# Side-chain swaps in a minibinder for YdeP

The target is the putative HTH-type transcriptional regulator YdeP.

Target sequence: MHKGDYQCQEPSCPTEVTVDVIGGKWKALILTFLLPGPRRFGEISRFLPHASKRMLTLQLRELEEDGVIHREIYKEVPPKVEYSLTPFGETLKPILLLMADWGEKYVGKKLKQLKQVESRTF

Starting binder sequence: MLSEEERLRRALDALMEVYDTFVAIDLIDDEELRRASLEAARRQFEEFKRLAREAGITAIDVLDFLHDAGVFSPEDREELEARIRALER

Co-folded model of the target and the binder:
Amino acid sequence: MHKGDYQCQEPSCPTEVTVDVIGGKWKALILTFLLPGPRRFGEISRFLPHASKRMLTLQLRELEEDGVIHREIYKEVPPKVEYSLTPFGETLKPILLLMADWGEKYVGKKLKQLKQVESRTF
Amino acid sequence: MLSEEERLRRALDALMEVYDTFVAIDLIDDEELRRASLEAARRQFEEFKRLAREAGITAIDVLDFLHDAGVFSPEDREELEARIRALER
């Protein structure tokens, strides 16, 4: 059975791969929060308070499975778990910064649009 | 004497330590370490309750505060309560 060439059959194969890895609301934000260094689950949870703990756990597992974060377990009492970027995950930094830059520009554009609408309606 | 905000912060930190411990427990395969870690989680939860009382509030009020601050969802509350009940089995 041959499914084997679909990654590059369509025009978005490499971009689709990136979206599959870092896509959604939470994964890119988690990765951004990890840029300065290792974080514990509680720290990530406080940074993303609107994501449920179950959702964060699933997102972190997927990022680990994709090889972009590392989970280190310190088997002591009480135990400690830290999440950090792998060397490969570190290569996402310029992408994450450009995403943030684009988002900032988009917000600025939307604010100008809202001010124009408010002026017309008084 | 600690301010009300500092007392609440201490209670929040204590609750987050319980969560950190439960996350780690889910990843431990050594039964002896898992059991010791569950006991540590129980002690951490008792410490959280003590800090909440010292802040002059119930654990329910702390959870409501965390929910209003966006740190604690209703789903998080139900999950935490289920995990704490499991510790007593």

Every structure and binding outcome here is computed, and none is measured in the laboratory.

## Step 1

Is swapping binder alanine 24 to arginine and aspartate 29 to alanine beneficial, detrimental or neutral?

It is predicted to be detrimental. The swaps make helix 1 and the following loop more positive, but neither design has a reliable modelled position on the target, so contacts cannot explain the loss.

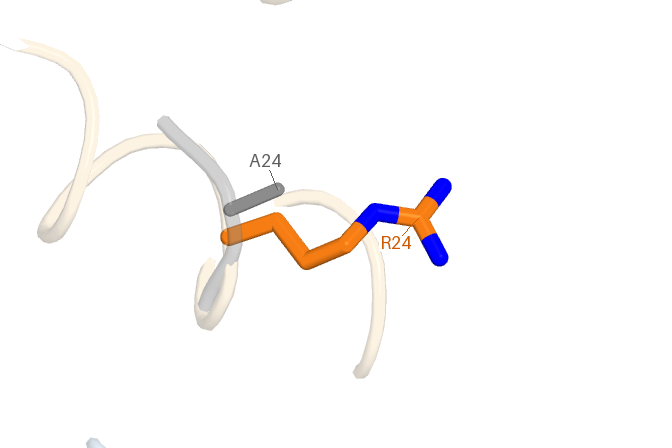
Binder alanine 24 to arginine, with the old binder overlaid on the new pose, the old side chain gray and the new orange; target residues, blue in other close-ups, are too distant to draw. Only one of the repeated predictions is pictured each time, with dashes for its possible hydrogen bonds; the text counts only contacts that most of the models share.

## Step 2

Would swapping methionine 16 to aspartate and leucine 33 to valine compromise the binder's hold?

Unlikely; the predicted hold stays about the same. These swaps in helices 1 and 2 leave the binder's placement uncertain, and the starting design is retained.

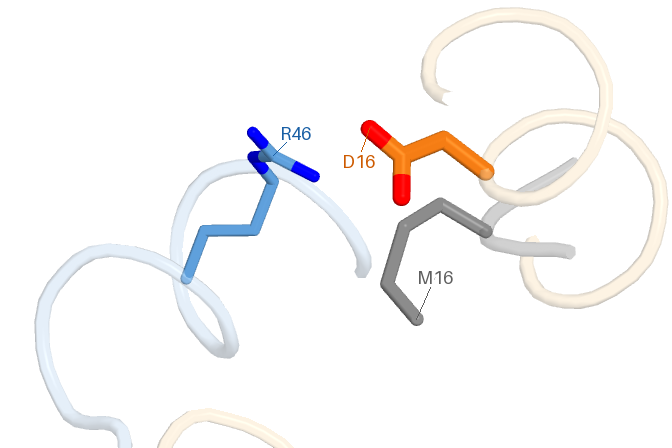
Binder methionine 16 to aspartate, with target Arg46.

## Step 3

How does swapping binder aspartate 20 to serine change affinity?

Predicted affinity hardly moves. Helix 1 loses a negative charge, no dependable interface emerges, and the swap is dropped.

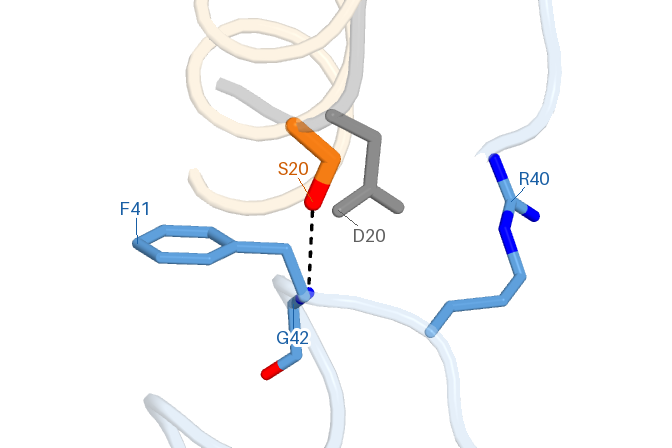
Binder aspartate 20 to serine, with target Arg40, Phe41 and Gly42.

## Step 4

Is swapping binder alanine 24 to valine helpful, harmful or neutral?

It is about neutral in the prediction. A larger nonpolar side chain on helix 1 does not settle where the binder sits, so alanine stays.

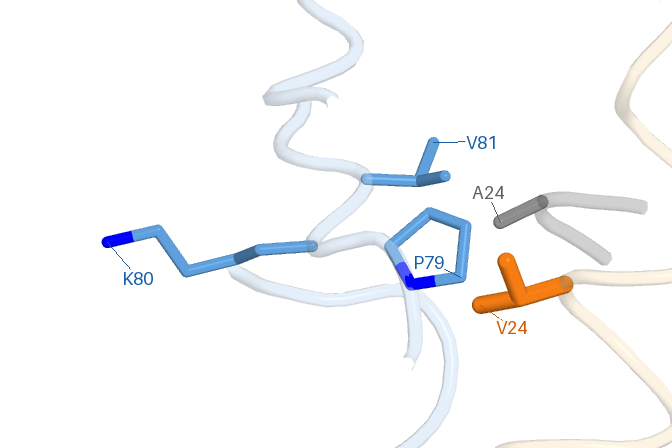
Binder alanine 24 to valine, with target Pro79, Lys80 and Val81.

## Step 5

Would swapping serine 73 to tyrosine loosen the binder's grip?

Probably not; the modelled grip is much the same. The binding arrangement remains unresolved with an aromatic ring in this loop, and the swap is set aside.

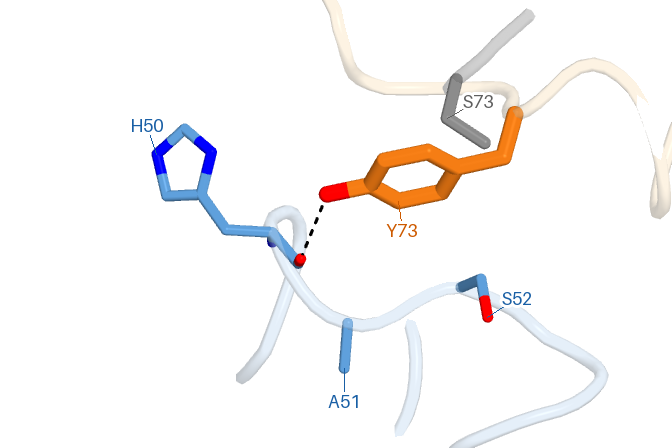
Binder serine 73 to tyrosine, with target His50, Ala51 and Ser52.

## Step 6

What does swapping binder leucine 33 to lysine do to affinity?

It lowers predicted affinity. Helix 2 trades a hydrophobic side chain for a charged one, but there are no trustworthy contacts to interpret. The starting sequence remains the best design so far.

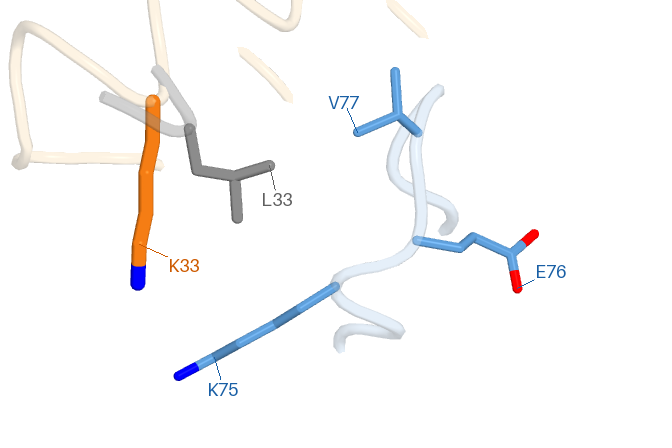
Binder leucine 33 to lysine, with target Lys75, Glu76 and Val77.

## Step 7

Is swapping binder serine 3 to threonine and phenylalanine 65 to arginine beneficial, detrimental or neutral?

It is predicted to be beneficial, and both swaps carry forward. The binder now adopts a credible position, although neither Thr3 in its opening loop nor Arg65 in helix 3 consistently touches the target. The effect may be indirect, and neither swap can be credited alone.

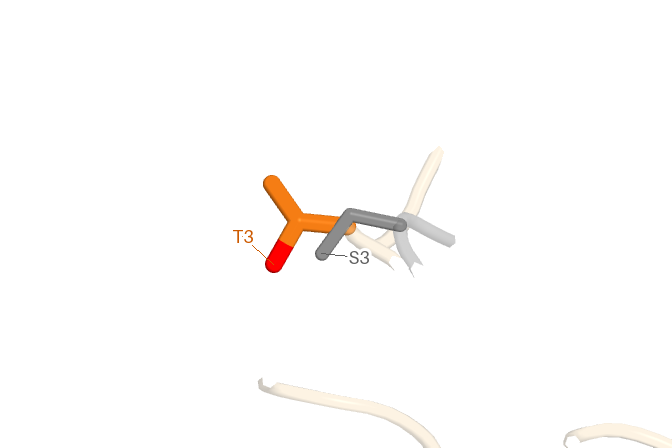
Binder serine 3 to threonine, with no target residue near enough to draw.

## Step 8

Would swapping alanine 36 to isoleucine and glutamate 79 to lysine compromise the binder's hold?

Yes, the predicted hold weakens. Beforehand, binder Ala36 in helix 2 rests against target Val77, and binder Glu79 in helix 4 forms a salt bridge with target Lys53. Afterwards, the placement becomes uncertain again. Extra bulk or charge repulsion could be responsible, and both swaps are dropped.

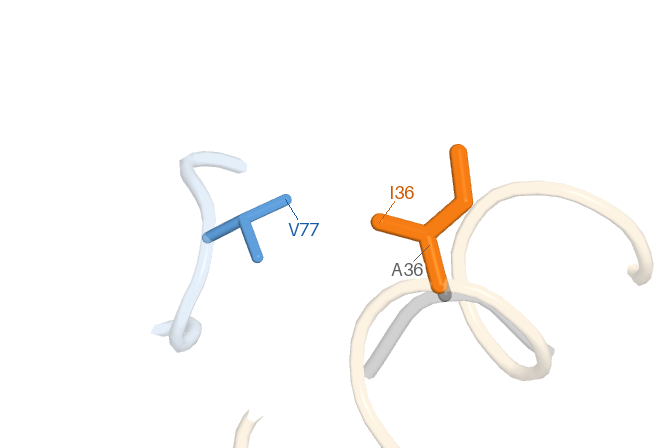
Binder alanine 36 to isoleucine, with target Val77.

## Step 9

How does swapping binder histidine 67 to lysine change affinity?

It raises predicted affinity, giving the best design so far. Neither side chain at this helix 3 position keeps contact with the target. Elsewhere, binder Asp13 gains a salt bridge to target Arg46, while binder Met16 and Tyr19 settle against target Gly42. Lysine may therefore help seat helix 1 indirectly.

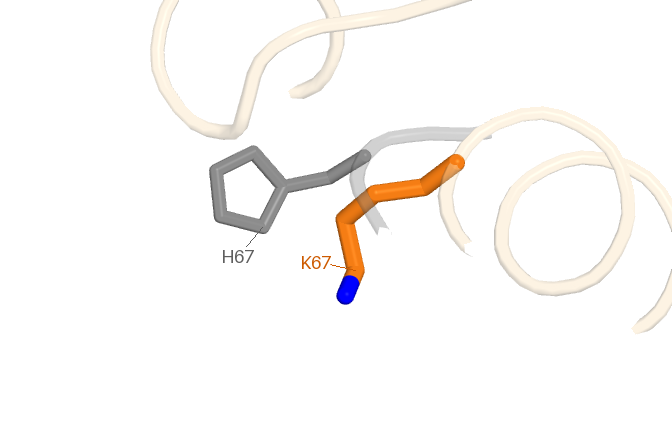
Binder histidine 67 to lysine, with no target residue in drawing range.

## Step 10

Does swapping binder arginine 43 to glutamate and isoleucine 84 to phenylalanine help, hurt or make no difference?

It helps predicted binding, and both swaps are kept. These positions in helices 2 and 4 make no lasting target contact before or after, so the contacts leave the gain unexplained.

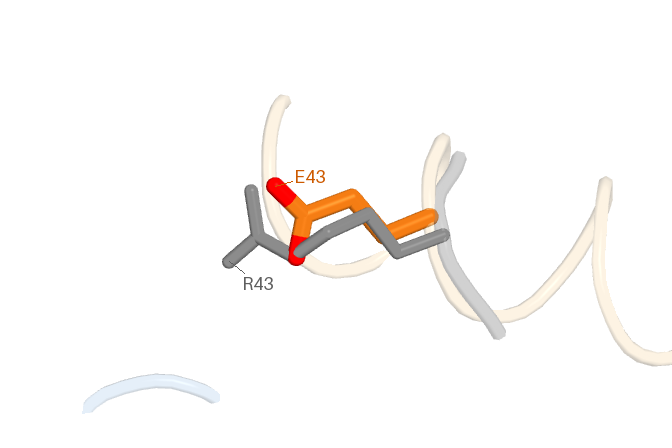
Binder arginine 43 to glutamate, with no target residue close enough to show.

## Step 11

Would swapping glutamine 44 to isoleucine weaken the binder's hold?

Unlikely; the computed hold is about the same. Either side chain on helix 2 lies against target Pro78, suggesting that this contact gains little from being more hydrophobic. Glutamine stays.

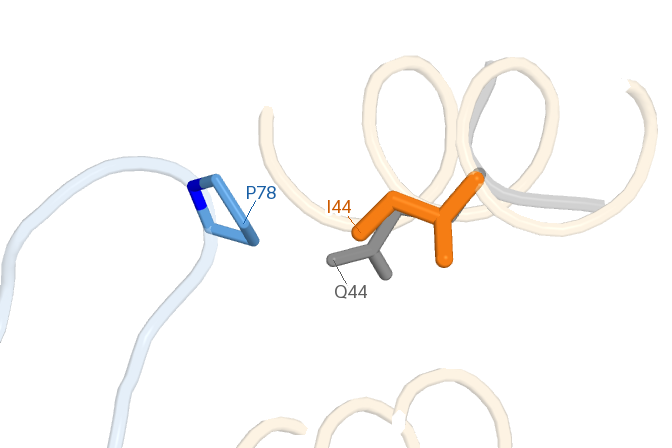
Binder glutamine 44 to isoleucine, with target Pro78.

## Step 12

What happens to affinity on swapping binder alanine 69 to asparagine?

Predicted affinity falls sharply, so alanine stays. This helix 3 alanine only grazes target Pro49, and asparagine brushes both Pro49 and His50. Binder Tyr19 and Leu27 gain contacts with target Lys53 and Ile73, respectively. The larger, polar side chain may disturb the helix or shift the binder, though such light contacts hardly explain so large a loss.

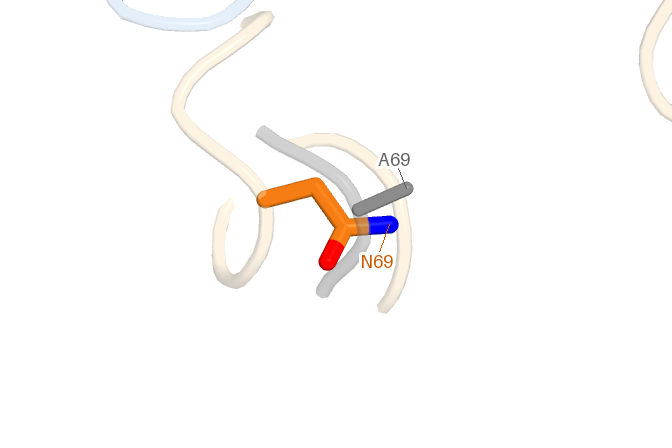
Binder alanine 69 to asparagine, with no target residue near enough to draw.

## Step 13

Is swapping binder isoleucine 28 to leucine and valine 71 to tryptophan beneficial, detrimental or neutral?

It is predicted to be detrimental, and neither swap is kept. The loop positions retain their respective target partners, Pro79 and Arg46, and binder Leu27 gains contact with target Ile73. However, binder Asp20 loses its hydrogen bond to the backbone of target Phe41, and binder Gly70 loses its backbone hydrogen bond with target His50. The altered shapes may pull these bonds out of alignment.

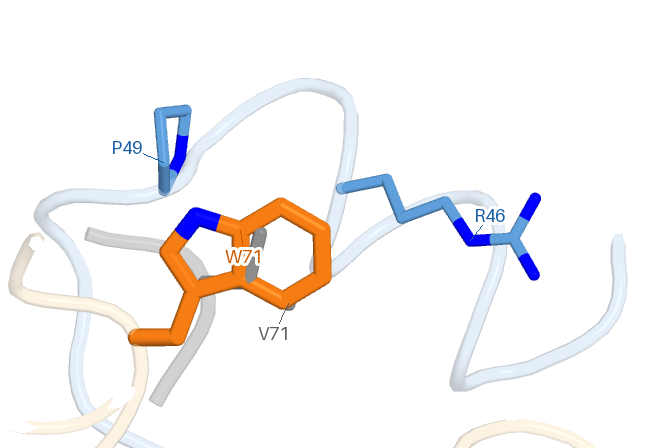
Binder valine 71 to tryptophan, with target Arg46 and Pro49.

## Step 14

Would swapping alanine 59 to valine and serine 73 to aspartate compromise the binder's hold?

Yes, the predicted hold weakens greatly, and both are discarded. Binder position 59 in helix 3 has no persistent target contact either way, while loop position 73 stays against target Ser52.

Binder Leu27 gains contact with target Ile73, but binder Tyr19 leaves target Gly42, binder Asp20 loses its hydrogen bond to target Phe41, and binder Asp26 loses its salt bridge to target Lys53. Either swap might be unseating helix 1 from a distance.

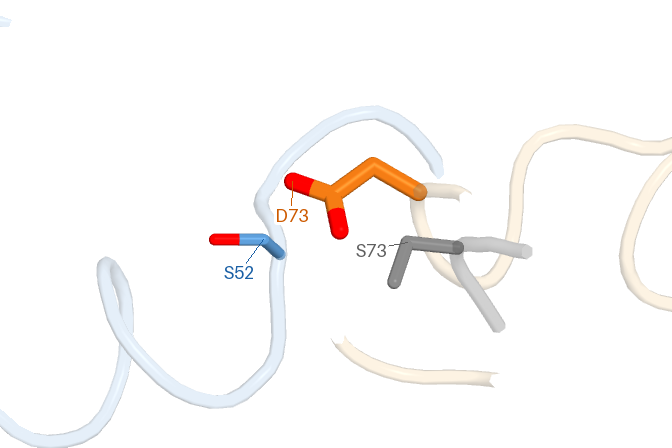
Binder serine 73 to aspartate, with target Ser52.

## Step 15

How does swapping binder methionine 16 to aspartate, now on its own, change affinity?

It greatly lowers predicted affinity, so methionine stays. Methionine on helix 1 lies against target Gly42 and Arg46. Aspartate still touches Gly42 and forms salt bridges with target Arg46 and Lys53, while binder Leu27 meets target Ile73. Yet binder Asp20, Ala24 and Asp26 lose their respective links to target Phe41, Lys80 and Lys53.

The new charge pairs apparently cannot replace methionine's long, nonpolar surface. In step 2, where this swap is part of a neutral pair, there may be no settled interface to disrupt.

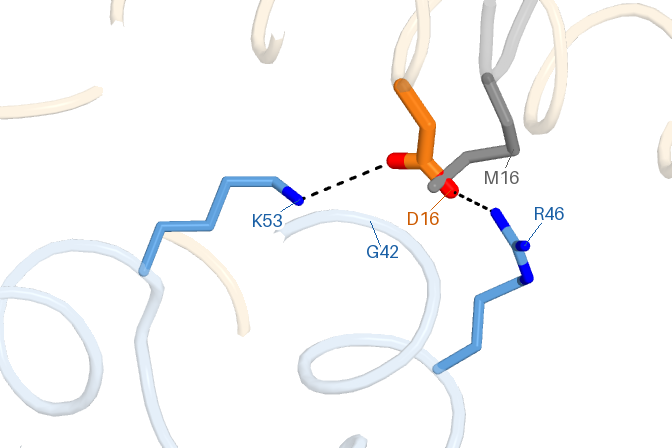
Binder methionine 16 to aspartate, with target Gly42, Arg46 and Lys53.

## Step 16

Is swapping binder aspartate 76 to glutamine and arginine 83 to proline helpful, harmful or neutral?

It is predicted to be very harmful, and both helix 4 swaps are dropped. Binder Asp76 touches target Lys53 and hydrogen-bonds to its backbone. Glutamine instead bonds to target Ser45 and the backbones of Leu48, Pro49 and Ala51, and rests against Pro49. Proline removes the positive charge of binder Arg83 from beside target Lys53, against which binder Glu79 now packs.

Meanwhile, binder Asp13, Asp20 and Gly70 lose their respective bonds to target Arg46, Phe41 and His50. Proline may distort the helix, or glutamine may draw the binder out of place.

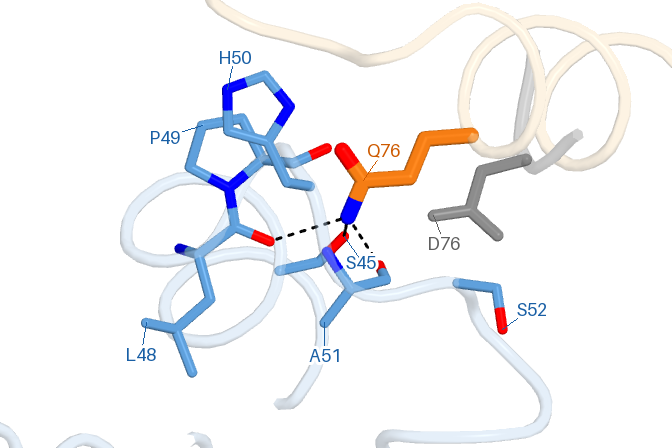
Binder aspartate 76 to glutamine, with the old binder overlaid on the new pose beside target Ser45, Leu48, Pro49, His50, Ala51 and Ser52.

## Step 17

Would swapping phenylalanine 48 to leucine loosen the binder's grip?

Unlikely; the grip is predicted to tighten, making this the best design so far. Neither side chain on helix 2 steadily engages the target. Binder Val71 gains contact with target Ser45, while binder Glu79 gives up its salt bridge to target Lys53. The smaller hydrophobic residue may adjust the binder's own packing, and that bridge appears dispensable.

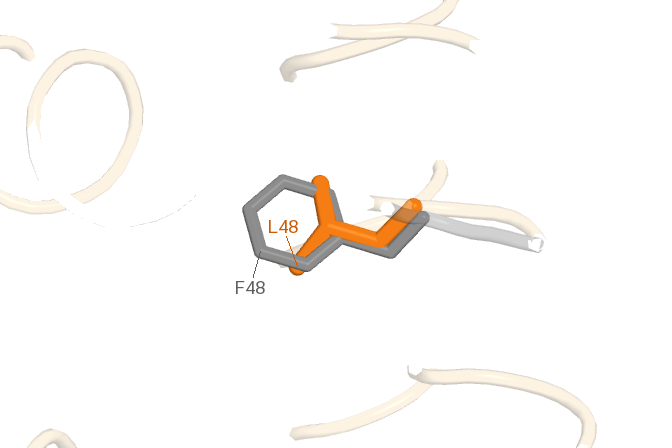
Binder phenylalanine 48 to leucine, with no target residue in drawing range.

## Step 18

What does swapping binder valine 23 to alanine do to affinity?

It lowers predicted affinity, so valine stays. Both side chains on helix 1 meet target Phe41, but alanine probably covers less of this aromatic residue. A new contact between binder Leu27 and target Ile73 does not compensate.

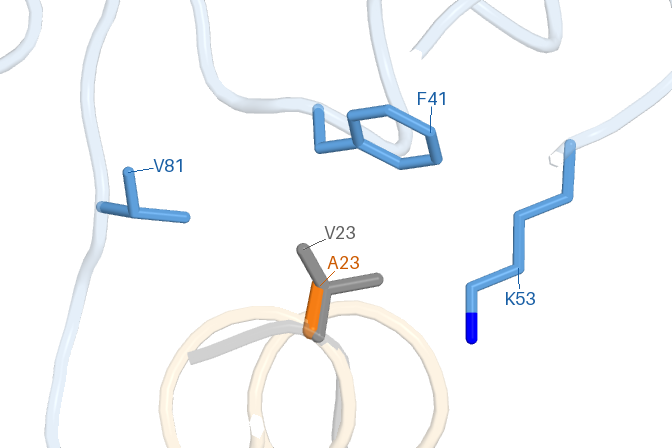
Binder valine 23 to alanine, with target Phe41, Lys53 and Val81.

## Step 19

Is swapping binder aspartate 13 to arginine and isoleucine 25 to threonine beneficial, detrimental or neutral?

It is predicted to be strongly detrimental, and neither helix 1 swap is kept. Binder position 13 loses its salt bridge to target Arg46, while position 25 only skims target Pro79 either way. Binder Val71 trades packing against target Ser45 for a hydrogen bond from its own backbone. Charge reversal is a plausible cause, though threonine may contribute.

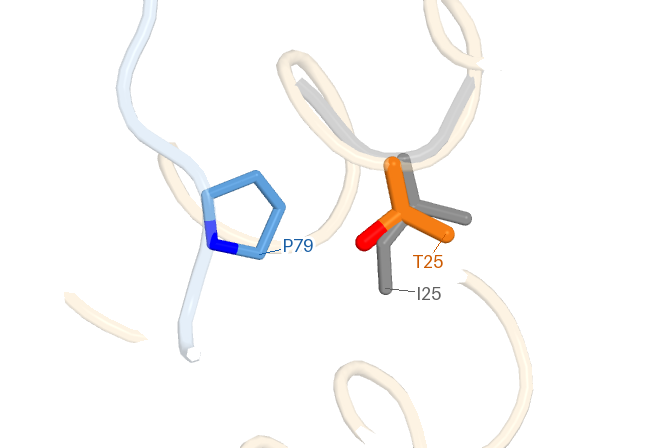
Binder isoleucine 25 to threonine, with target Pro79.

## The resulting design and what YdeP favors

The best design overall comes from step 17, with a confidently modelled interface and far better predicted binding than the start. It carries serine 3 to threonine, arginine 43 to glutamate, phenylalanine 48 to leucine, phenylalanine 65 to arginine, histidine 67 to lysine and isoleucine 84 to phenylalanine. None of these residues steadily touches the target, suggesting that the gains come through the binder's shape or overall charge pattern.

Final binder sequence: MLTEEERLRRALDALMEVYDTFVAIDLIDDEELRRASLEAAREQFEELKRLAREAGITAIDVLDRLKDAGVFSPEDREELEARFRALER

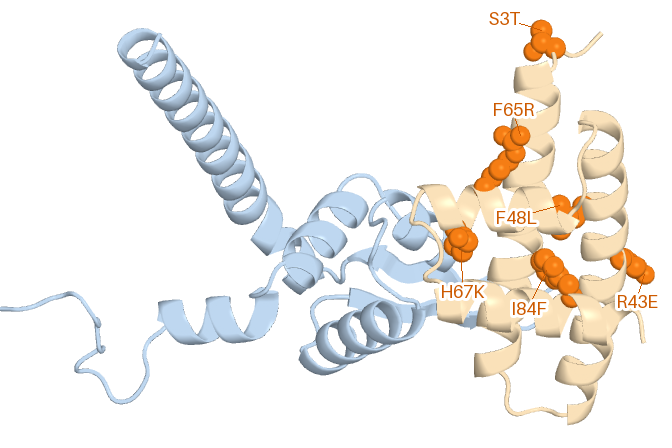
The whole final complex, with the target pale blue, the binder pale orange and side chains that differ from the start as orange spheres.

The predictions favor an interface carried mainly by binder helix 1. Its acidic residues meet the target's positive charges: Asp13 pairs with target Arg46, Glu17 and Asp20 with target Arg40, and Asp26 with target Lys53. Binder Asp20 also hydrogen-bonds to the backbone of target Phe41 and Gly42, although replacing it is neutral before the binder has a settled position.

Between these charges, the predictions favor nonpolar surface, most clearly binder Met16 against target Gly42 and Arg46, and binder Val23 against target Phe41. Binder Tyr19 adds aromatic packing on target Phe41 and Gly42, while binder Ala24, Leu27 and Ile28 cover the target stretch from Pro79 to Val81. Further along, binder Gly70 and Asp76 bond to the backbone of target His50 and Lys53, respectively, and binder Val71 rests against target Ser45 and Arg46.

The predictions disfavor aspartate at binder position 16, lysine at 33, asparagine at 69 and shrinking Val23 to alanine. Paired swaps also cast doubt on a positive charge at 13, a bulky ring at 71 and proline in helix 4. Above all, they favor preserving the packing and backbone hydrogen bonds around target Phe41, Gly42 and His50 over trading them for new contacts elsewhere.